# Reshaping a nanobody against a DUF4143 protein

Our target was a DUF4143 domain-containing protein from Bacteroidales, possibly just one domain of it. The site was a largely hydrophobic helical surface, with a few polar side chains and a neighboring loop.

The target sequence: MLLENLVAIQLFRIYGHDFDNGRVFFYHDGYEVDFYIPDDELAIQVSCSLRDEETRKRETEALQKLPHRLSCRRRLILTYDEEETISDKHGTIEVLPVWKWLLEVTQ

The starting nanobody: EVQLVESGGGQVETGGSLRLSCQASGSISSLLLVAWFRQRPGKEREFVATIFIEDNITTYGSSVKGRFTISRDNAKSTVYLQMNSLKPEDTAVYYCYARSLEEESWGQGTQVTVSS

Predicted structure:
Amino acid sequence: MLLENLVAIQLFRIYGHDFDNGRVFFYHDGYEVDFYIPDDELAIQVSCSLRDEETRKRETEALQKLPHRLSCRRRLILTYDEEETISDKHGTIEVLPVWKWLLEVTQ
Amino acid sequence: EVQLVESGGGQVETGGSLRLSCQASGSISSLLLVAWFRQRPGKEREFVATIFIEDNITTYGSSVKGRFTISRDNAKSTVYLQMNSLKPEDTAVYYCYARSLEEESWGQGTQVTVSS
Repeated sequence: MLLENLVAIQLFRIYGHDFDNGRVFFYHDGYEVDFYIPDDELAIQVSCSLRDEETRKRETEALQKLPHRLSCRRRLILTYDEEETISDKHGTIEVLPVWKWLLEVTQ
Repeated sequence: EVQLVESGGGQVETGGSLRLSCQASGSISSLLLVAWFRQRPGKEREFVATIFIEDNITTYGSSVKGRFTISRDNAKSTVYLQMNSLKPEDTAVYYCYARSLEEESWGQGTQVTVSS
């Protein structure tokens, strides 16, 4: 929850004042993706950790299903401290610690 | 805009300890996170440690985990890096980094030198 709120606030700063304005979406249709940004074709999951296998499966499978419905140029999982690249048939899913993502979006 | 001033760097023997301080110009309670990075000679800047201010979660780079501890003192508007069991490979310029809702800030860096 706290990490998701941090990410939401930064996305709001980058893309606008109002989630209802069509710039940042929550996706849910049989699975959930925390944030989708149509302008950048960007999908983001936020998870404190992927060390729990059930959590890892749920978060990654959602990002593997999403390209069937929405265009995805980049798929991220933001965490407290994990970094990993997961390859699949749609390209890659990047697992990043949130500090690294914050440095990217400030630039 | 938050100003950050590092202190506590210096020269120490292998196996020794140092504590770095990062004093912020305003309250650290309003920040999202404070972190330490370091730049070793000839290397890219690398992550050392982060403290997430609201939930007090701390995270560490793999090369320092178990040896370094990040902490804070809200009353002094200061974040600390306690560095124990220092090795020559810890020799670097150490930078404090802070992120607020709207801005990021970097300190000027403090040199740590660990001799054999």

Every structure and effect I describe came from a prediction model, so real binding may differ. Residues are numbered sequentially along each chain, with no antibody numbering scheme. We'll compare each design with the reference, meaning the best design up to that point, beginning with the starting nanobody.

## 1. Phe52 to Ile

Let's begin in the binder's CDR2, where Phe52 rested against the target's Leu6, Tyr80 and Val98. After the edit to Ile, predicted affinity was far lower. The model could no longer place the binder reliably. A branched side chain probably could not replace a broad, flat ring among those hydrophobic neighbors.

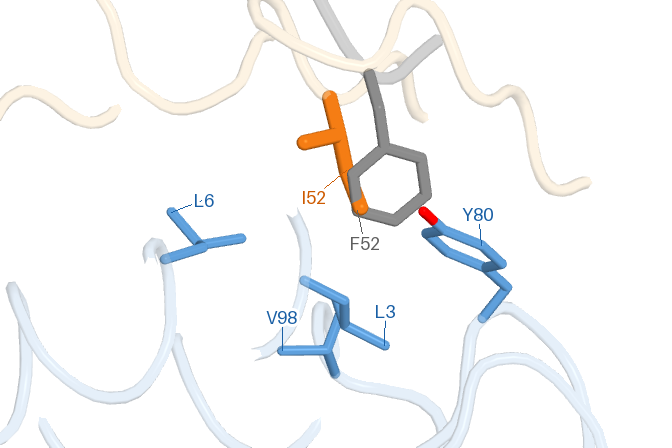
Phe52 to Ile near the target's Leu3, Leu6, Tyr80 and Val98, with the old side chain gray, the new one orange and target residues blue. These views use one predicted model apiece and draw its polar contacts as dashes; a bond that most other predictions lack is treated as absent in the text.

## 2. Leu33 to Phe

Over in CDR1, the binder's Leu33 lay against the target's Leu102. If I had to sum up the prediction for Leu33 to Phe in a word, it'd be "worse." The ring still met Leu102, so the contacts don't explain the loss.

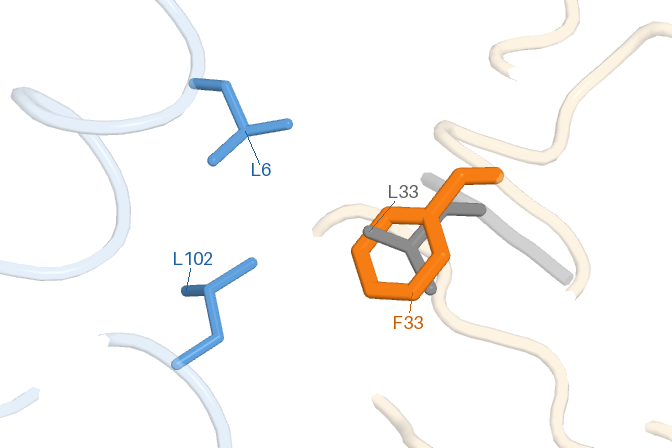
Leu33 to Phe, with the target's Leu6 and Leu102.

## 3. Glu54 to Ala

Back in CDR2, the binder's Glu54 leaned on the target's Leu2. With Glu54 to Ala, the binder was expected to bind more tightly, and this became the reference. Ala only grazed Leu2, so the benefit may have come from removing a charge beside a greasy side chain.

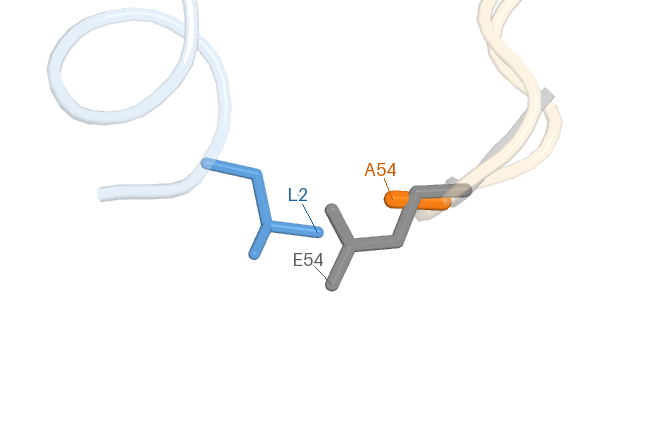
Glu54 to Ala, with the target's Leu2.

## 4. Thr50 to Asn

The binder's Thr50, also in CDR2, just brushed the target's Trp99. When Thr50 to Asn was modeled, the complex was destabilized. Asn made no lasting contact with the target, and its amide was perhaps a poorer neighbor for tryptophan than threonine's compact, partly nonpolar side chain.

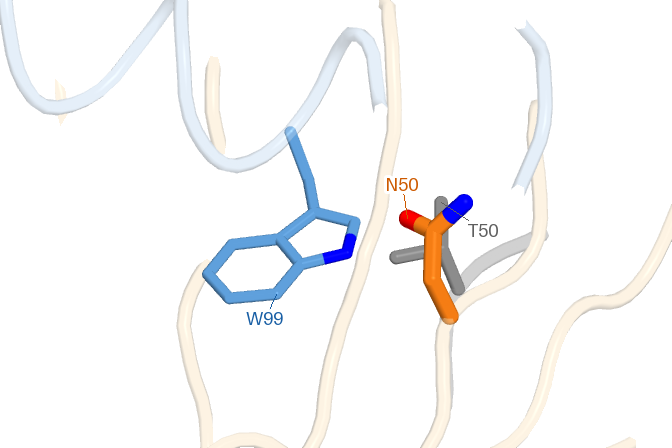
Thr50 to Asn, with the target's Trp99.

## 5. Ile57 to Phe

Further along CDR2, Ile57 sat against Tyr80 in the target's loop. Here the binder was modified through Ile57 to Phe, and its predicted affinity fell. Phe still touched Tyr80 but found no new partner, so I suspect the ring added bulk without improving the fit.

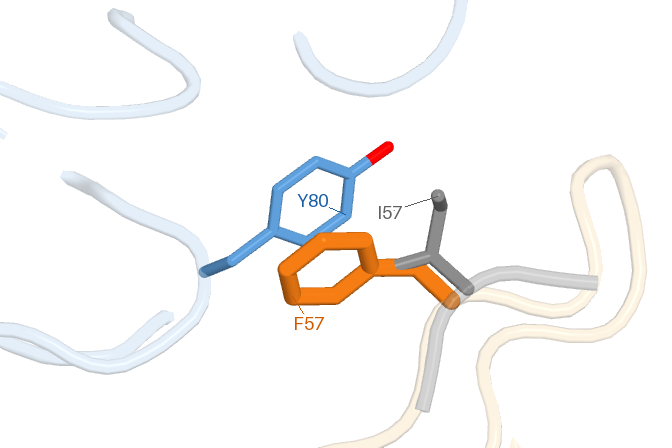
Ile57 to Phe, with the target's Tyr80.

## 6. Phe52 to Val

We return to the binder's Phe52 and its contacts with the target's Leu6, Tyr80 and Val98. After Phe52 to Val, computed affinity was much lower. No dependable binding arrangement emerged. As with Ile, hydrophobicity alone seemed insufficient, and the ring's reach and shape probably mattered.

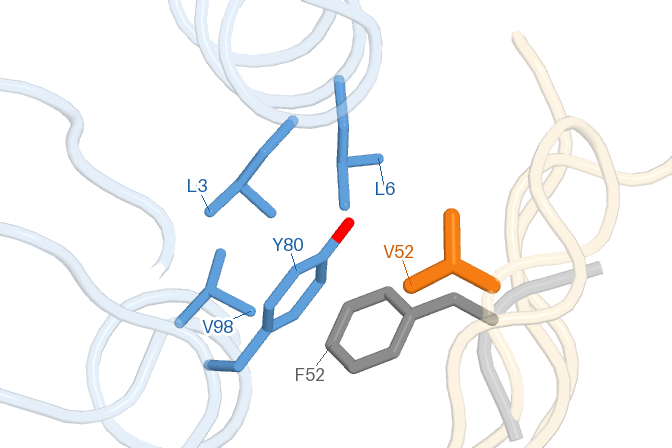
Phe52 to Val, with the target's Leu3, Leu6, Tyr80 and Val98.

## 7. Leu32 to Glu

In CDR1, the binder's Leu32 nestled against the target's Leu6. My summary of the prediction for Leu32 to Glu would be "far worse." Glu still reached Leu6, but the binder's neighboring Leu33 lost the target's Leu102. A carboxylate is costly to pull out of water, and putting one against leucine likely unsettled the loop.

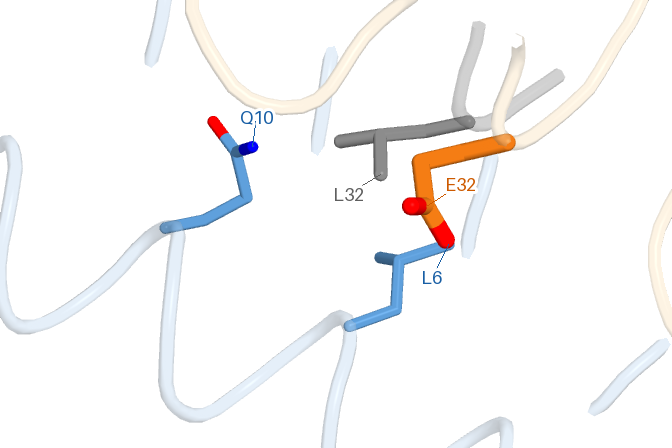
Leu32 to Glu, with the target's Leu6 and Gln10.

## 8. Thr50 to Asn, Asp55 to Glu and Arg99 to Ser

This design combined three binder edits. Thr50 had skimmed the target's Trp99, while Asp55 touched Leu2 and hydrogen-bonded to Tyr80. Arg99, in CDR3, lay along the target's Leu102 and hydrogen-bonded to its backbone and to Thr106, despite the nearby positive charge of the target's Arg13.

With these edits, the binder was expected to bind far less tightly. Its position became uncertain. Ser would be too short for arginine's contacts, but Asn50 had already hurt alone, and I can't divide the blame.

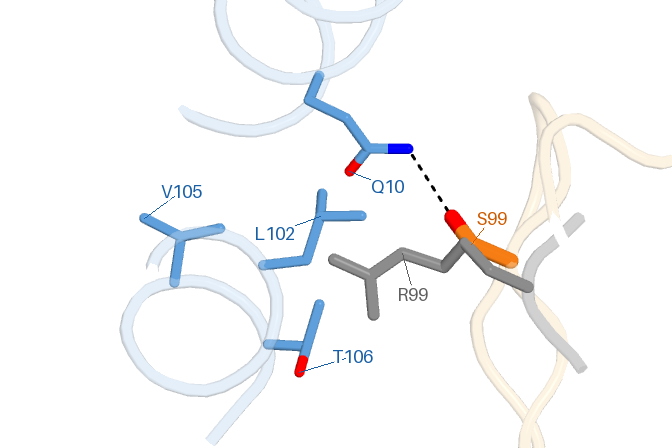
Arg99 to Ser, with the target's Gln10, Leu102, Val105 and Thr106.

## 9. Phe52 to Met, Asp55 to Lys and Glu104 to Ser

Here the binder's Phe52 had met the target's Leu6, Tyr80 and Val98, Asp55 had met Leu2 and Tyr80, and Glu104, in CDR3, had touched Thr106. When the three edits were modeled, the complex was severely destabilized. No convincing pose remained. Losing the ring would fit the earlier results, though reversing the charge at 55 or shortening 104 could also have contributed.

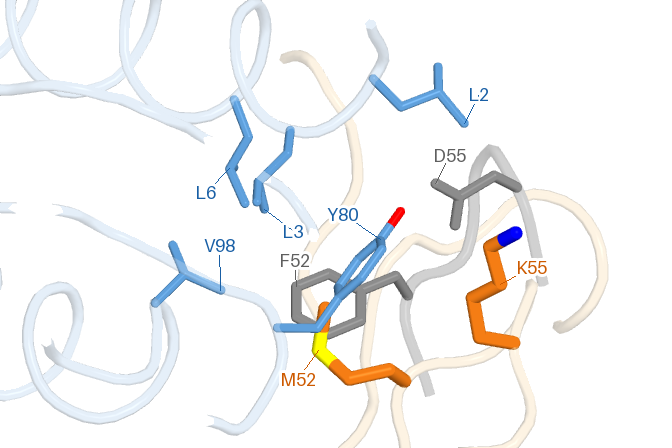
Phe52 to Met and Asp55 to Lys, with the target's Leu2, Leu3, Leu6, Tyr80 and Val98.

## 10. Phe52 to Met, Ile57 to Leu and Arg99 to Tyr

The binder's Phe52 and Ile57 shared the target's Tyr80, while Arg99 bridged the target's Leu102 and Thr106. The binder was modified at all three, and its predicted affinity plunged. The model again settled on no trustworthy arrangement. Replacing both the ring and the arginine may have weakened separate anchors, but no edit was isolated.

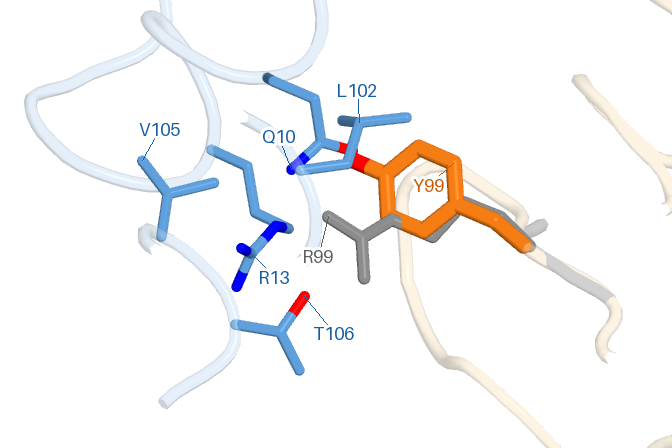
Arg99 to Tyr, laid onto the earlier design's pose, with the target's Gln10, Arg13, Leu102, Val105 and Thr106.

## 11. Ala54 to Ser

The reference's Ala54 made only glancing contact with the target's Leu2. After Ala54 to Ser, predicted affinity was lower. The contact stayed marginal. Ser adds a hydroxyl, and leucine offers it no side-chain hydrogen bond, so polarity may have been the problem, as with Glu.

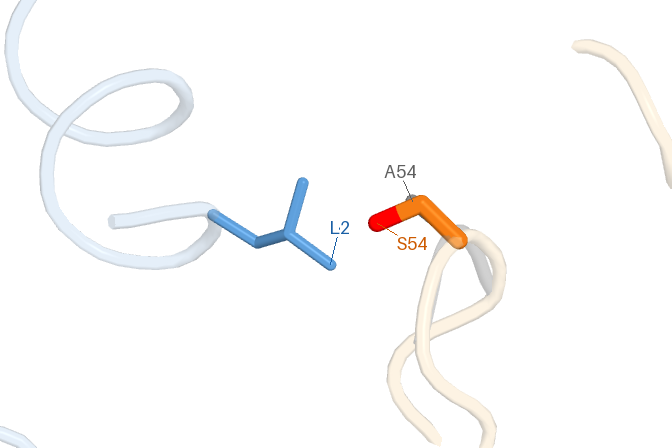
Ala54 to Ser, with the target's Leu2.

## 12. Thr50 to Met

Now back to the binder's Thr50, at the fringe of the target's Trp99. If I had to sum up the prediction for Thr50 to Met, it'd be "much worse."

Met did press against Trp99, and the binder's Leu33, Phe52 and Ala54 picked up the target's Leu6, Leu3 and Leu2, respectively. But Leu33 lost the target's Leu102, the binder's Tyr97 lost Leu103, and its Arg99 lost the hydrogen bond to Thr106. The longer side chain seems to have tipped the binder toward one helix at the other's expense.

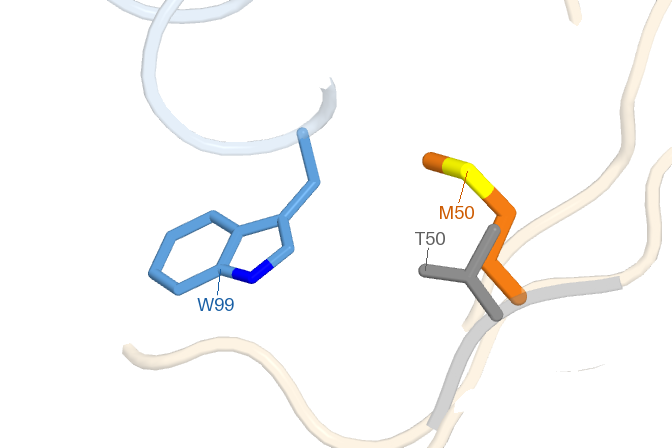
Thr50 to Met, with the target's Trp99.

## 13. Ala54 to Ile

Again we start from the binder's Ala54, scarcely reaching the target's Leu2. With Ala54 to Ile, the binder was expected to bind less tightly. Yet Ile made fuller contact with Leu2. Taking Glu, Ser and Ile together, I infer that this position preferred something both small and nonpolar.

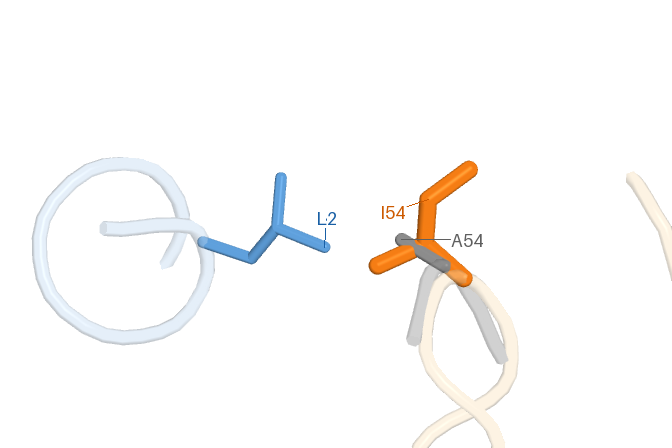
Ala54 to Ile, with the target's Leu2.

## 14. Thr59 to Asp

At the end of CDR2, the binder's Thr59 rested on the target's Tyr80 and Asp81. When Thr59 to Asp was modeled, the complex was strongly destabilized. The binder had no well-defined placement. Repulsion from Asp81 is a likely reason, along with the loss of threonine's methyl group beside Tyr80.

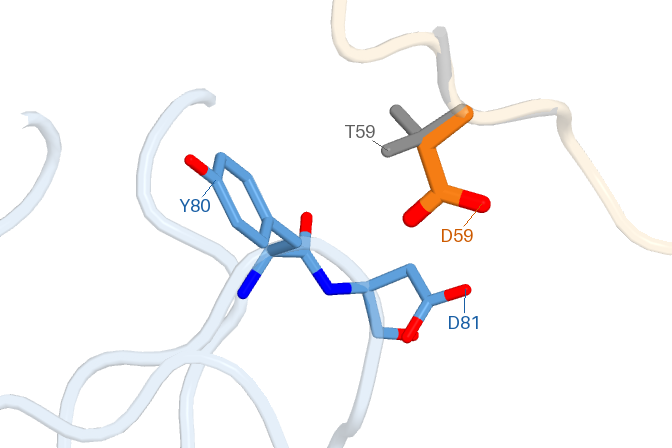
Thr59 to Asp, laid onto the earlier design's pose, with the target's Tyr80 and Asp81.

## 15. Leu101 to Val

In CDR3, the binder's Leu101 lay against the target's Ile9. Through Leu101 to Val, predicted affinity rose, giving us a new reference that also retained Ala54. Val kept the Ile9 contact and made backbone hydrogen bonds with the target's Gln10 and Arg13, while the binder's Phe52 gained Leu3. The shorter side chain may have let the loop settle closer to the helix.

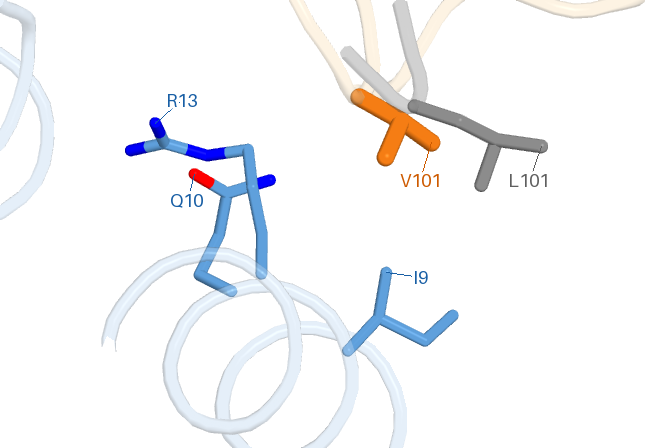
Leu101 to Val, with the target's Ile9, Gln10 and Arg13.

## 16. Leu33 to Phe, Ile57 to Val and Glu104 to Asp

These edits spanned all three binder loops, where Leu33 had touched the target's Leu102, Ile57 its Tyr80, and Glu104 its Thr106. After the three edits, predicted affinity was higher, and all were carried into the reference.

Phe33 now met the target's Trp99, Val57 kept Tyr80, and Asp104 formed a salt bridge with Arg13. The binder's Arg99 settled against the target's Gln10, and its Ser100 and Glu103 gained backbone hydrogen bonds with Gln10 and Arg13, respectively. In exchange, Phe52 lost Leu3 and Val98, and Val101 lost its bond to Arg13.

The salt bridge is an attractive explanation, but no single edit can claim the credit. Remember that Phe33 had hurt on its own, so its effect may depend on context.

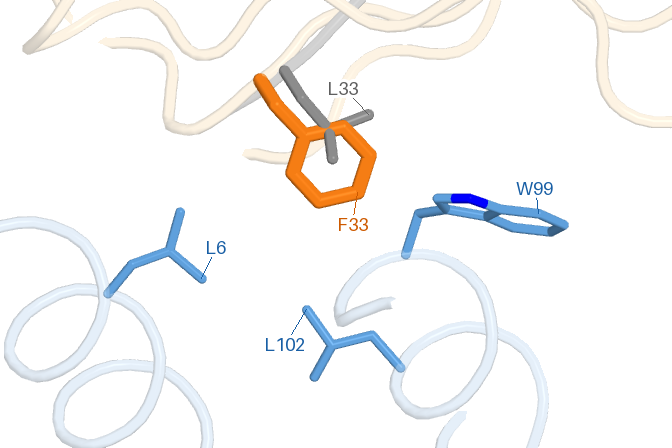
Leu33 to Phe, with the target's Leu6, Trp99 and Leu102.

## 17. Glu103 to Asp

The binder's Glu103, in CDR3, had a backbone hydrogen bond with the target's Arg13. In a word, the prediction for Glu103 to Asp was "neutral," and the reference kept Glu. Asp preserved both the bond and the charge, and side-chain length presumably mattered little to a backbone contact.

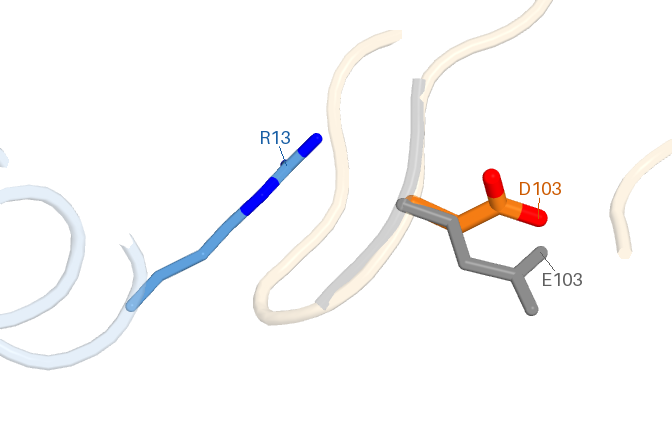
Glu103 to Asp, with the target's Arg13.

## 18. Phe52 to Trp, Arg99 to Ile and Glu103 to Asp

In the reference, Phe52 touched the target's Leu6 and Tyr80, Arg99 hydrogen-bonded to Gln10, Thr106 and the Leu102 backbone, and Glu103 bonded to Arg13. With these three edits, the binder was expected to bind much less tightly.

Trp52 spread onto the target's Leu2 and Leu3, Ile99 met Leu6 and Leu102, and Asp103 kept its bond. Other hydrophobic contacts appeared, but arginine's hydrogen bonds vanished, the binder's Leu32 lost Leu6 and Gln10, and Phe33 lost the target's Trp99. Since Asp103 alone was neutral, suspicion falls on the larger ring, the missing arginine, or both.

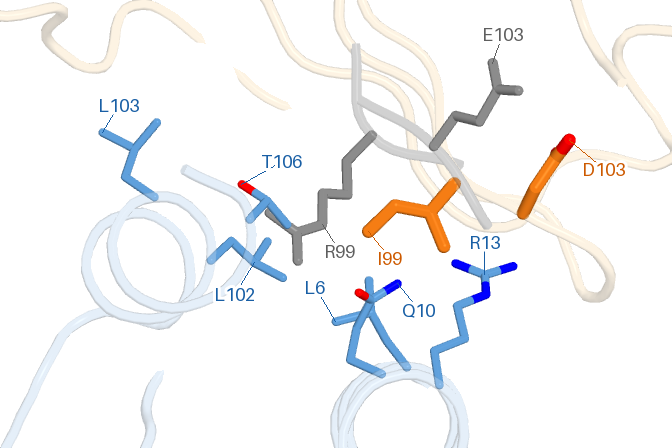
Arg99 to Ile and Glu103 to Asp, with the target's Leu6, Gln10, Arg13, Leu102, Leu103 and Thr106.

## What this target wants

The best overall was design 16, carrying Phe33, Ala54, Val57, Val101 and Asp104. It was predicted to bind far better than the starting nanobody, with a confidently modeled interface.

Its sequence: EVQLVESGGGQVETGGSLRLSCQASGSISSLLFVAWFRQRPGKEREFVATIFIADNVTTYGSSVKGRFTISRDNAKSTVYLQMNSLKPEDTAVYYCYARSVEEDSWGQGTQVTVSS

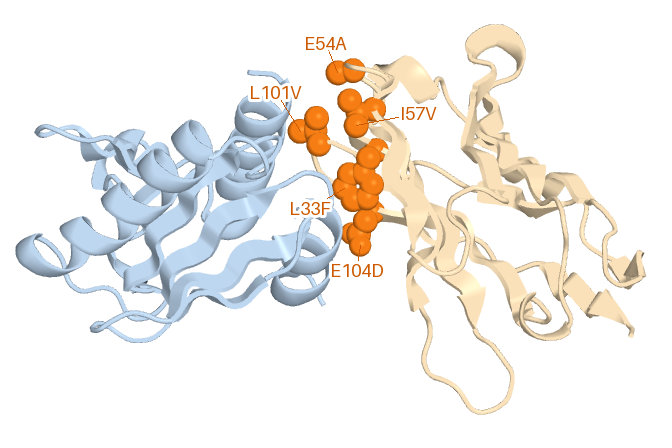
The final complex, with the target pale blue, the binder pale orange and side chains that differ from the start as orange spheres.

So what did the predictions favor? First came well-fitted hydrophobic contact: the binder's Phe52 against the target's Leu6 and Tyr80, and Leu32 against Leu6 and Ile9. The target's Trp99 and Leu103 were covered by the binder's Phe33 and by Phe37, Phe47 and Tyr97, though those last three were never varied.

Second came restraint in size, with Thr at binder position 50, Ala at 54 and Val at 101. Beside the target's Tyr80, the model favored an aliphatic residue at 57 and uncharged Thr at 59.

Third came polar partners. The binder's Asp55 bonded to the target's Tyr80, its Arg99 to Gln10, Leu102 and Thr106, and its Asp104 to Arg13, although those positions changed only in combinations.

The predictions argued against replacing the binder's Phe52, putting acids beside the target's Leu6 or Asp81, and adding bulk at binder positions 50, 54 or 57. Extra contact did not reliably help, especially when it displaced contacts already in place.